Mutating an antibody Fv against a Streptomyces anti-sigma factor antagonist

The target, an anti-sigma factor antagonist from Streptomyces: MTADEELDTSRPAPSVLAPAGELDMDSIGPLTAEIETALARHNSVVLDASNISFGDSMFLRLVLSTHNQGDLRIAAPSPAVTRLFRVVGADTVLRIYPTLNDALAA

The starting antibody Fv: VH: EVQLVESGGGLVQPGGSLKLSCAASGFTFSDDSMNWVRQAPGKGLEWVARIASKSYNYDTYYADSVKDRFTISRDDSKNTAYLQMNNLKTEDTAVYYCARGERRDDNYLAYWGQGTLVTVSS VL: QTVVTQEPSLTVSPGGTVTLTCGSSTGAAMSNYVVNWVQQKPGQAPRGLIGSMNVRVSGTPARFSGSLLGGKAALTLSGVQPEDEAEYYCLLPQPYGFVFGGGTKLTVL

This is the structural model for those sequences.
Amino acid sequence: MTADEELDTSRPAPSVLAPAGELDMDSIGPLTAEIETALARHNSVVLDASNISFGDSMFLRLVLSTHNQGDLRIAAPSPAVTRLFRVVGADTVLRIYPTLNDALAA
Amino acid sequence: EVQLVESGGGLVQPGGSLKLSCAASGFTFSDDSMNWVRQAPGKGLEWVARIASKSYNYDTYYADSVKDRFTISRDDSKNTAYLQMNNLKTEDTAVYYCARGERRDDNYLAYWGQGTLVTVSS
Amino acid sequence: QTVVTQEPSLTVSPGGTVTLTCGSSTGAAMSNYVVNWVQQKPGQAPRGLIGSMNVRVSGTPARFSGSLLGGKAALTLSGVQPEDEAEYYCLLPQPYGFVFGGGTKLTVL
């Protein structure tokens, strides 16, 4: 049991969020709300990014702010997401895993 | 060549109504969200309203200053966006622009029309 | 709510270099990834200049560049031309709308 337990609770299981399609200004709201809820409940979120076909700077902003607020793990990023992260060097600071199972086991 | 042309501005009394149009060409209108932005005389830019594309169920969003008085809409078959303005107030006096982004290039308000003047005066 | 702050006015000589800044009340460290820049010349409609991640809008002259300066988004004009005299707005997108800065009036003389 880690020092983060108790009052003495076991580490909460992460929320797994798996948005699909395009994430931009028109679509980012629901994911933002889900992340806020997950951070409030568990201080952790696993983002399955395998079905994200496009992400813009709004998505990037959300990911980086989430990383700064709590335990964010990125699983199986699509080619579009991988390219976005590489352009700004976010891949050097984010915790990125090839599969969902890898992210969950971390 | 992307073009946006606003029309429908004019002089109206407080409490009145006006409907603006934004005719679009040179891009696939149905793929993009559309915005209205206004500029009061001698002042800066203020975002007014936004309507999402068909892919996002044409969801609409408004600045607090115009919520419940203005209604944004679009007709993709006519490549036209609209702004219905009701219960107009003197502080609504402005040039109204329509604008669109270039989502693939991550440019949110890259292309603008010439604007149409709305004057709300007794 | 988010407040976006810009210098009210700046002056530069032709051929000179000037930097405009854009500060956000919600966090300057990430503002240059989402900040867009819009130019409005006197008597004209606005036009986009720089998109998110400092990507130049098509047709924007190479003398315009975006950067991060002291935790603020910045627009630098190098080799300023007389036609660059304009008001420059930064634009911060929100999940469903936009917040504009107050604009910087750039005078070239």
């Amino acid at each position: 049991m880690t020092a983060d337990e108790e009052l003495d609770t076991s580490r909460p299981a992460p929320s797994v969020l798996a948005p699909a399609g395009e994430l931009d200004m028109d679509s980012i709201g629901p994911l933002t709300a889900e992340i806020e809820t997950a951070l409030a409940r568990h201080n952790s979120v696993v983002l399955d990014a395998s079905n994200i076909s496009f992400g813009d700077s709004m998505f990037l902003r959300l990911v980086l702010s989430t990383h700064n607020q709590g335990d964010l793990r990125i699983a199986a990023p699509s080619p579009a997401v991988t390219r976005l992260f590489r352009v700004v060097g976010a891949d050097t600071v984010l915790r990125i895993y090839p599969t969902l199972n890898d992210a969950l086991a971390a | 060549e992307v073009q946006l042309v606003e029309s429908g501005g004019g002089l109206v009394q407080p409490g009145g109504s006006l409907k603006l149009s934004c005719a679009a060409s040179g891009f696939t209108f149905s793929d993009d969200s559309m915005n209205w932005v206004r500029q009061a005389p001698g002042k800066g830019l203020e975002w007014v309203a936004r309507i999402a594309s068909k892919s996002y169920n044409y969801d609409t969003y408004y600045a607090d200053s115009v919520k419940d008085r203005f209604t944004i809409s679009r007709d993709d078959s006519k490549n036209t966006a609209y702004l219905q303005m009701n219960n107009l107030k003197t502080e609504d006096t402005a040039v109204y622009y329509c604008a669109r982004g270039e989502r693939r290039d991550d440019n949110y308000l890259a292309y603008w029309g010439q604007g149409t003047l709305v004057t709300v005066s007794s | 709510q988010t407040v976006v702050t810009q210098e009210p006015s700046l002056t530069v000589s032709p051929g000179g270099t000037v930097t405009l800044t854009c500060g956000s009340s919600t966090g300057a460290a990430m503002s240059n990834y989402v900040v867009n820049w819009v130019q409005q010349k006197p008597g004209q409609a606005p036009r986009g200049l720089i998109g998110s991640m400092n990507v130049r809008v098509s047709g924007t002259p190479a003398r315009f560049s975006g950067s991060l300066l002291g935790g603020k988004a910045a627009l630098t004009l190098s080799g300023v031309q007389p036609e660059d005299e304009a008001e420059y707005y930064c634009l911060l997108p929100q999940p469903y709308g936009f917040v504009f800065g107050g604009g910087t009036k750039l005078t070239v003389l």

The site has acidic and hydrophobic parts. Target loops present the carboxylates of E22, D24, D26 and D56 along with the nonpolar M25, while helices contribute S57, R61 and the hydrophobic M58, L84 and V88. The heavy chain meets mainly the acidic residues and the light chain mainly the helices, and both touch M25.

Antibody residues are marked heavy-chain or light-chain and are numbered sequentially along each chain, not by an antibody numbering scheme. All structures and outcomes here are computed predictions, and none comes from an experiment.

Step 1. The mutation light-chain F98->W enlarges a CDR-L3 ring that rests against target M25. Predicted binding is far weaker than for the starting design, which remains the running best. The variant cannot be placed on the target with confidence, so its contacts are unknown, but the indole may be too large for the space beside the methionine.

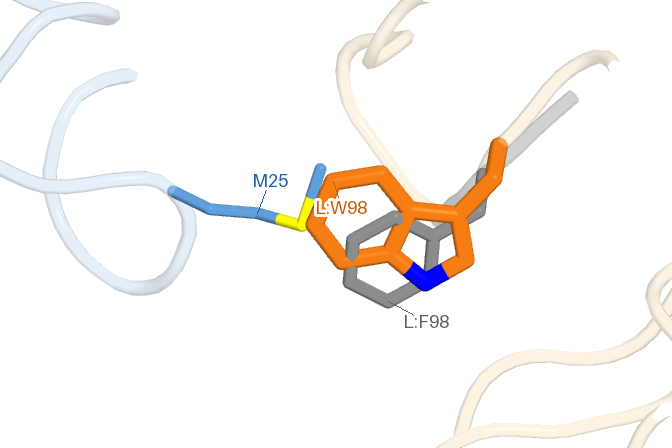
Light-chain F98->W beside target M25, with the old side chain in gray, the new one in orange and target residues in blue. Dashes in these pictures mark polar contacts in a single prediction; the discussion ignores those that don't recur across predictions.

Step 2. Heavy-chain R50, in CDR-H2, lies against target M25 and forms a salt bridge with target D26. With R50->I, the design is far inferior by the score. No reliable binding geometry emerges. Isoleucine supplies hydrocarbon but no charge, which plausibly leaves the aspartate without a partner.

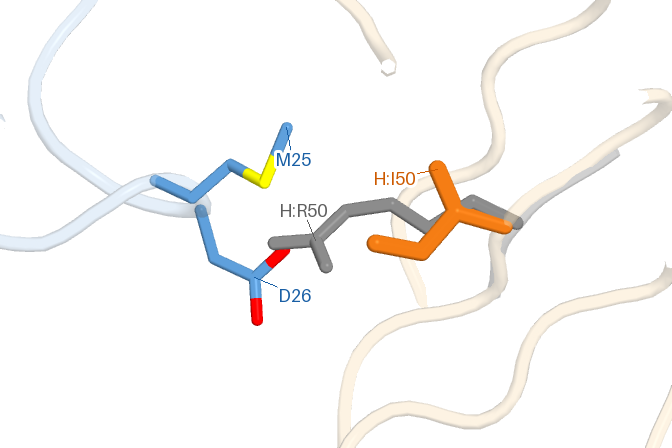
Heavy-chain R50->I, overlaid on the earlier design's pose, with target M25 and D26.

Step 3. Heavy-chain R50->F puts an aromatic ring in place of the same arginine, next to target M25 and D26. Predicted binding is again much weaker, and the arrangement of the complex is uncertain. Aromatic rings often pair well with methionine, but here a ring apparently cannot replace the salt bridge.

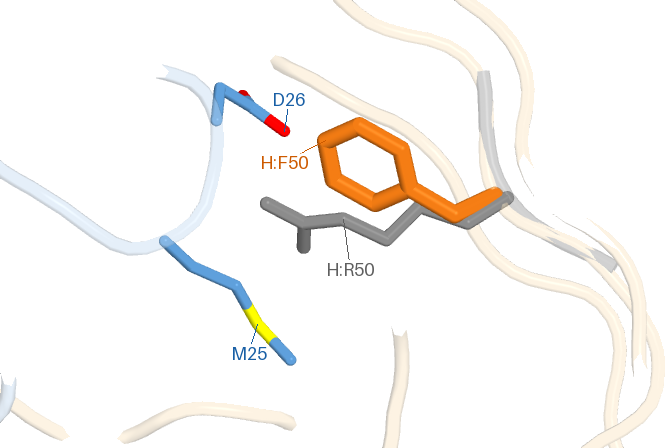
Heavy-chain R50->F, overlaid on the earlier design's pose, with target M25 and D26.

Step 4. Heavy-chain R50->Q and R103->K are made together. The first arginine pairs with target D26, and the second, in CDR-H3, with both target E22 and D24. By the score the variant is far inferior, and it yields no trustworthy contacts. Glutamine is neutral and lysine spans two carboxylates less readily than arginine, so either mutation could be responsible.

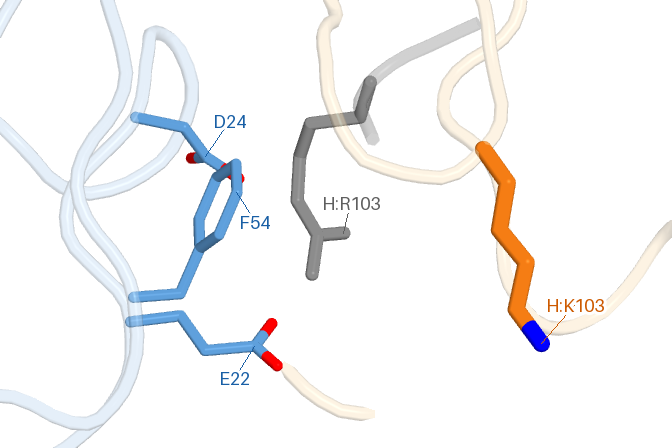
Heavy-chain R103->K, superimposed on the earlier pose, with target E22, D24 and F54.

Step 5. Heavy-chain D106->Y replaces a CDR-H3 aspartate that hydrogen-bonds to the side chain and backbone of target S57 but sits against the like charge of target D56. Predicted binding is essentially unchanged, and the mutation is not kept. The tyrosine lies against target F54, D56 and L84. New packing and relief of repulsion may roughly offset the lost hydrogen bonds.

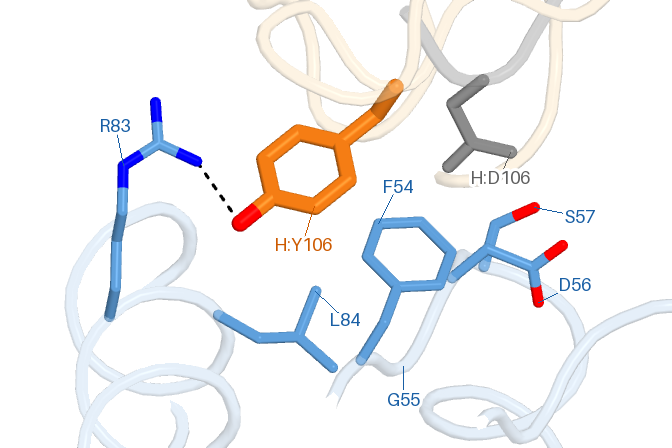
Heavy-chain D106->Y among target residues including F54, D56, S57 and L84.

Step 6. Heavy-chain R50->K alters the partner of target M25 and D26, while light-chain P93->S replaces a CDR-L3 proline that touches target M58 and makes a backbone hydrogen bond to target R61. The pair gives far weaker predicted binding, with no dependable model of the interface. Lysine may lack the geometry of arginine despite its charge, or serine may be too polar beside the methionine.

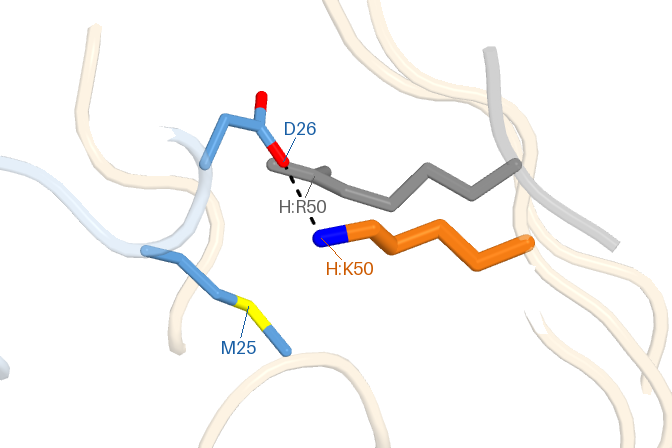
Heavy-chain R50->K with target M25 and D26.

Step 7. Heavy-chain R103->Y replaces the arginine bridging target E22 and D24, and light-chain P93->M replaces the proline against target M58. This design is far inferior to the running best by the score, and its placement is unresolved. Losing a positive charge between two acids is a reasonable explanation, although the longer methionine might also crowd CDR-L3.

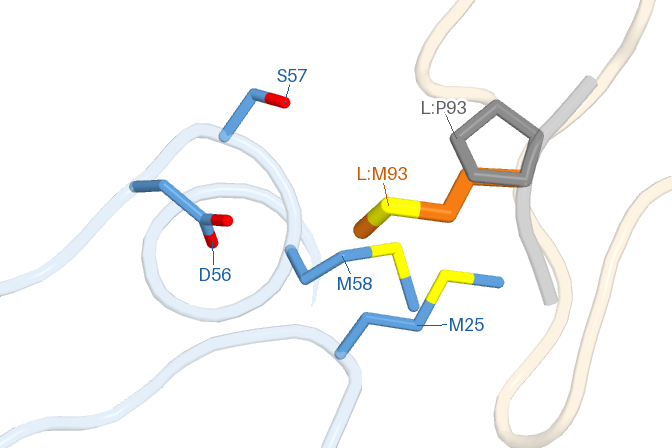
Light-chain P93->M, superimposed on the earlier pose, with target M25, D56, S57 and M58.

Step 8. Heavy-chain A52, in CDR-H2, touches target D26, and heavy-chain R103 pairs with target E22 and D24. When A52->R and R103->H are combined, predicted binding is weaker. The new contacts cannot be assigned reliably. Histidine is short and mostly neutral, so it probably cannot keep the salt bridges, and whether the added arginine helps or hinders is unknown.

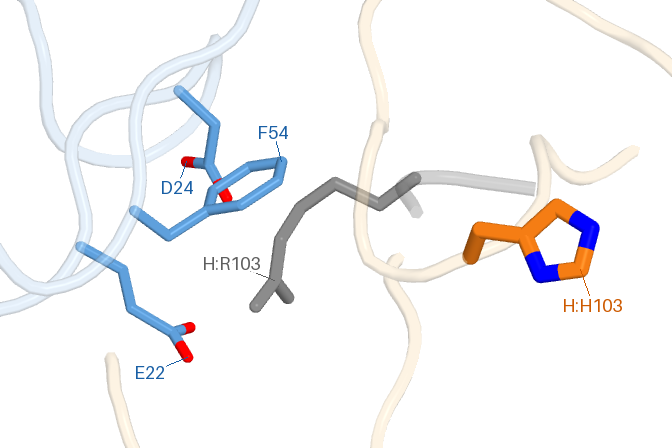
Heavy-chain R103->H, laid onto the earlier pose, with target E22, D24 and F54.

Step 9. Heavy-chain D106->A trims the side chain that hydrogen-bonds to target S57, and light-chain M53->K changes a CDR-L2 residue lying on target L84, V87 and V88. The result is far inferior by the score and has no well-defined binding mode. Burying a charge on that hydrophobic patch is likely to be costly, though alanine also gives up hydrogen bonds without offering the packing of tyrosine in step 5.

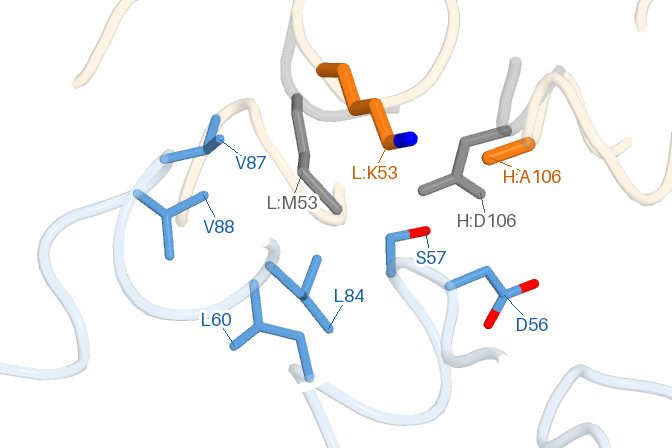
Light-chain M53->K and heavy-chain D106->A with target D56, S57, L60, L84, V87 and V88.

Step 10. Light-chain P93->V and P95->I replace two CDR-L3 prolines that touch target M58, the first of which also bonds through its backbone to target R61. Predicted binding is far stronger, and this design becomes the running best. The valine sits against target M25 and M58, and the isoleucine reaches target I28, G29 and T32 on a helix. Elsewhere, heavy-chain S33 gains a hydrogen bond to target D26, the light-chain S31 backbone bonds to target R61, and light-chain V34 meets target M58, while light-chain Y33 leaves target V88. The branched side chains probably extend the hydrophobic contact, and removing the prolines may let the loop settle differently. Neither mutation can be credited alone.

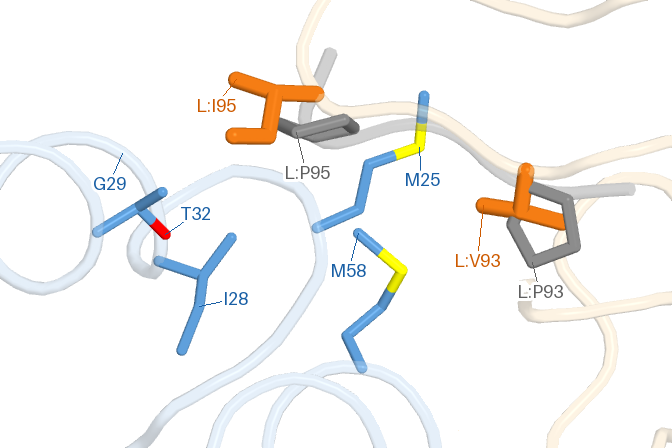
Light-chain P93->V and P95->I with target M25, I28, G29, T32 and M58.

Step 11. Light-chain V93->Y and G97->Y replace the new valine, against target M25 and M58, and a CDR-L3 glycine that only grazes M25. Compared with the new running best, the variant is far inferior by the score. It has no convincing bound structure, perhaps because two large rings overfill the space around the methionines.

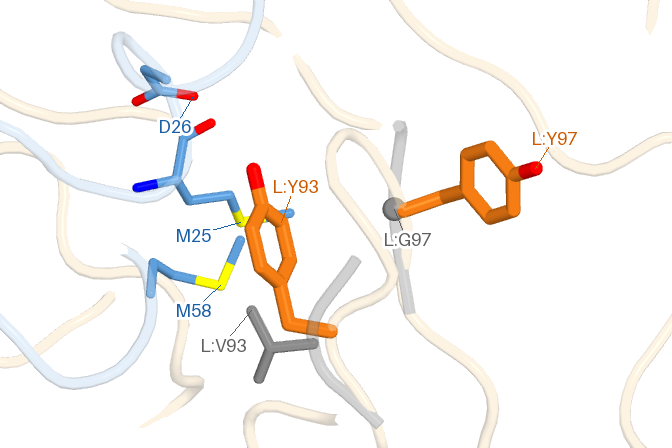
Light-chain V93->Y and G97->Y, laid onto the earlier pose, with target M25, D26 and M58.

Step 12. Light-chain G97->L and F98->L change the glycine at the edge of target M25 and the phenylalanine resting on it. The two designs are about level by the score, so the running best stands. The leucine at 98 keeps the methionine contact, the one at 97 remains marginal, and the hydrogen bond from heavy-chain S33 to target D26 disappears. In this combination at least, an aromatic ring seems dispensable at light-chain position 98.

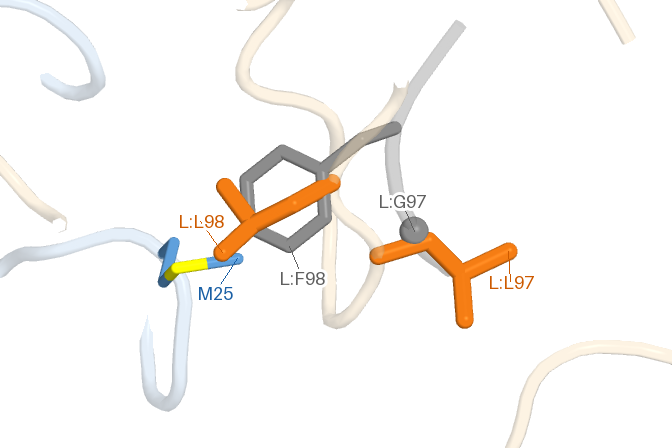
Light-chain G97->L and F98->L beside target M25.

Step 13. Light-chain Y33->H alters a CDR-L1 residue that now only brushes target R61. Predicted binding becomes much weaker, and no binding orientation can be trusted. So slight a contact does not explain the result. The tyrosine may instead support the shape of the antibody's own loops.

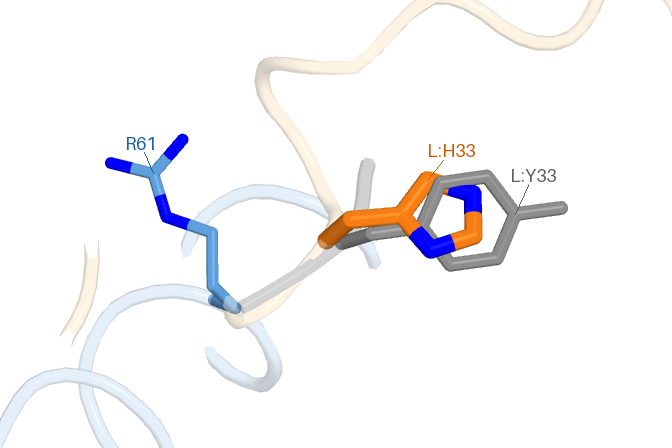
Light-chain Y33->H, overlaid on the earlier pose, with target R61.

Step 14. Heavy-chain S55, in CDR-H2, has no consistent contact with the target. The mutation S55->K is superior by the score and is carried into the running best. The lysine forms a salt bridge with target E22, which also pairs with heavy-chain R103. Its length probably lets it reach the acidic loop from a position where there is little to lose.

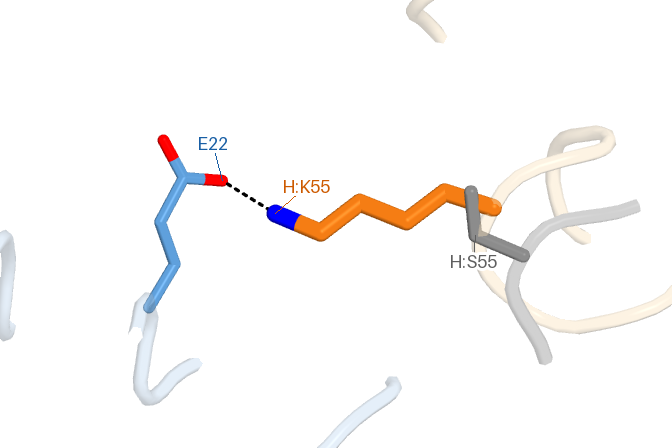
Heavy-chain S55->K with target E22.

Step 15. Heavy-chain Y108->W changes a CDR-H3 tyrosine that nestles among target M25, D56 and M58 and hydrogen-bonds to D56 and the M25 backbone. Predicted binding is far weaker, and the mutation is dropped. Tryptophan touches the same residues and target D24 as well, but makes neither hydrogen bond, and light-chain I95 loses contact with target G29. Extra bulk apparently cannot substitute for a well-placed hydroxyl.

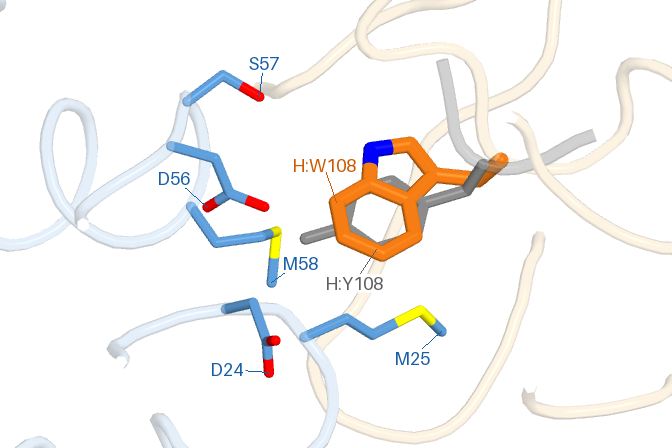
Heavy-chain Y108->W with target D24, M25, D56, S57 and M58.

The best design overall comes from step 14 and carries light-chain P93->V and P95->I together with heavy-chain S55->K. Its predicted binding is far stronger than that of the starting design, although confidence in the modelled interface is only moderate.

The final Fv: VH: EVQLVESGGGLVQPGGSLKLSCAASGFTFSDDSMNWVRQAPGKGLEWVARIASKKYNYDTYYADSVKDRFTISRDDSKNTAYLQMNNLKTEDTAVYYCARGERRDDNYLAYWGQGTLVTVSS VL: QTVVTQEPSLTVSPGGTVTLTCGSSTGAAMSNYVVNWVQQKPGQAPRGLIGSMNVRVSGTPARFSGSLLGGKAALTLSGVQPEDEAEYYCLLVQIYGFVFGGGTKLTVL

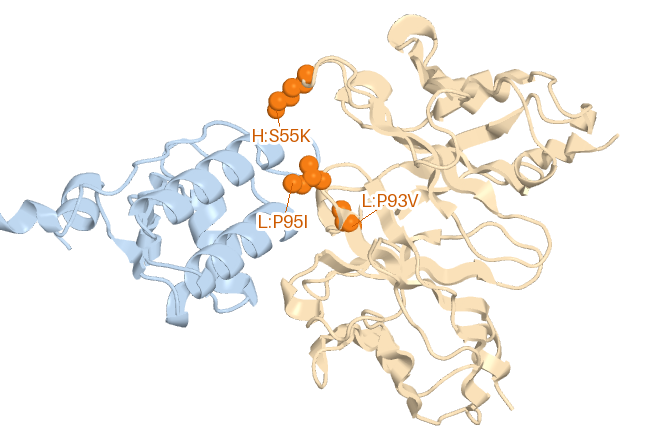
The whole final complex, with the target in pale blue, the antibody in pale orange and the side chains that differ from the start as orange spheres.

Against this target, the predictions favor positive charge facing the acidic loop: heavy-chain R50 for target D26, heavy-chain R103 for target E22 and D24, and heavy-chain K55 as a further partner for E22. They favor tyrosine at heavy-chain position 108, where packing and hydrogen bonding meet. From the light chain they favor moderately sized hydrophobic side chains, with light-chain V93 against target M25 and M58, light-chain I95 against target I28, G29 and T32, and light-chain M53 against target L60, L84 and V88. There is some latitude, since tyrosine at heavy-chain position 106 and paired leucines at light-chain positions 97 and 98 are tolerated without gain.

The predictions disfavor hydrophobic replacements for heavy-chain R50, tryptophan at either light-chain position 98 or heavy-chain position 108, and histidine in place of light-chain Y33, despite that residue's minor contact. On the less certain evidence of paired mutations, they also argue against replacing heavy-chain R103, putting a charge at light-chain position 53, and placing large rings at light-chain positions 93 and 97.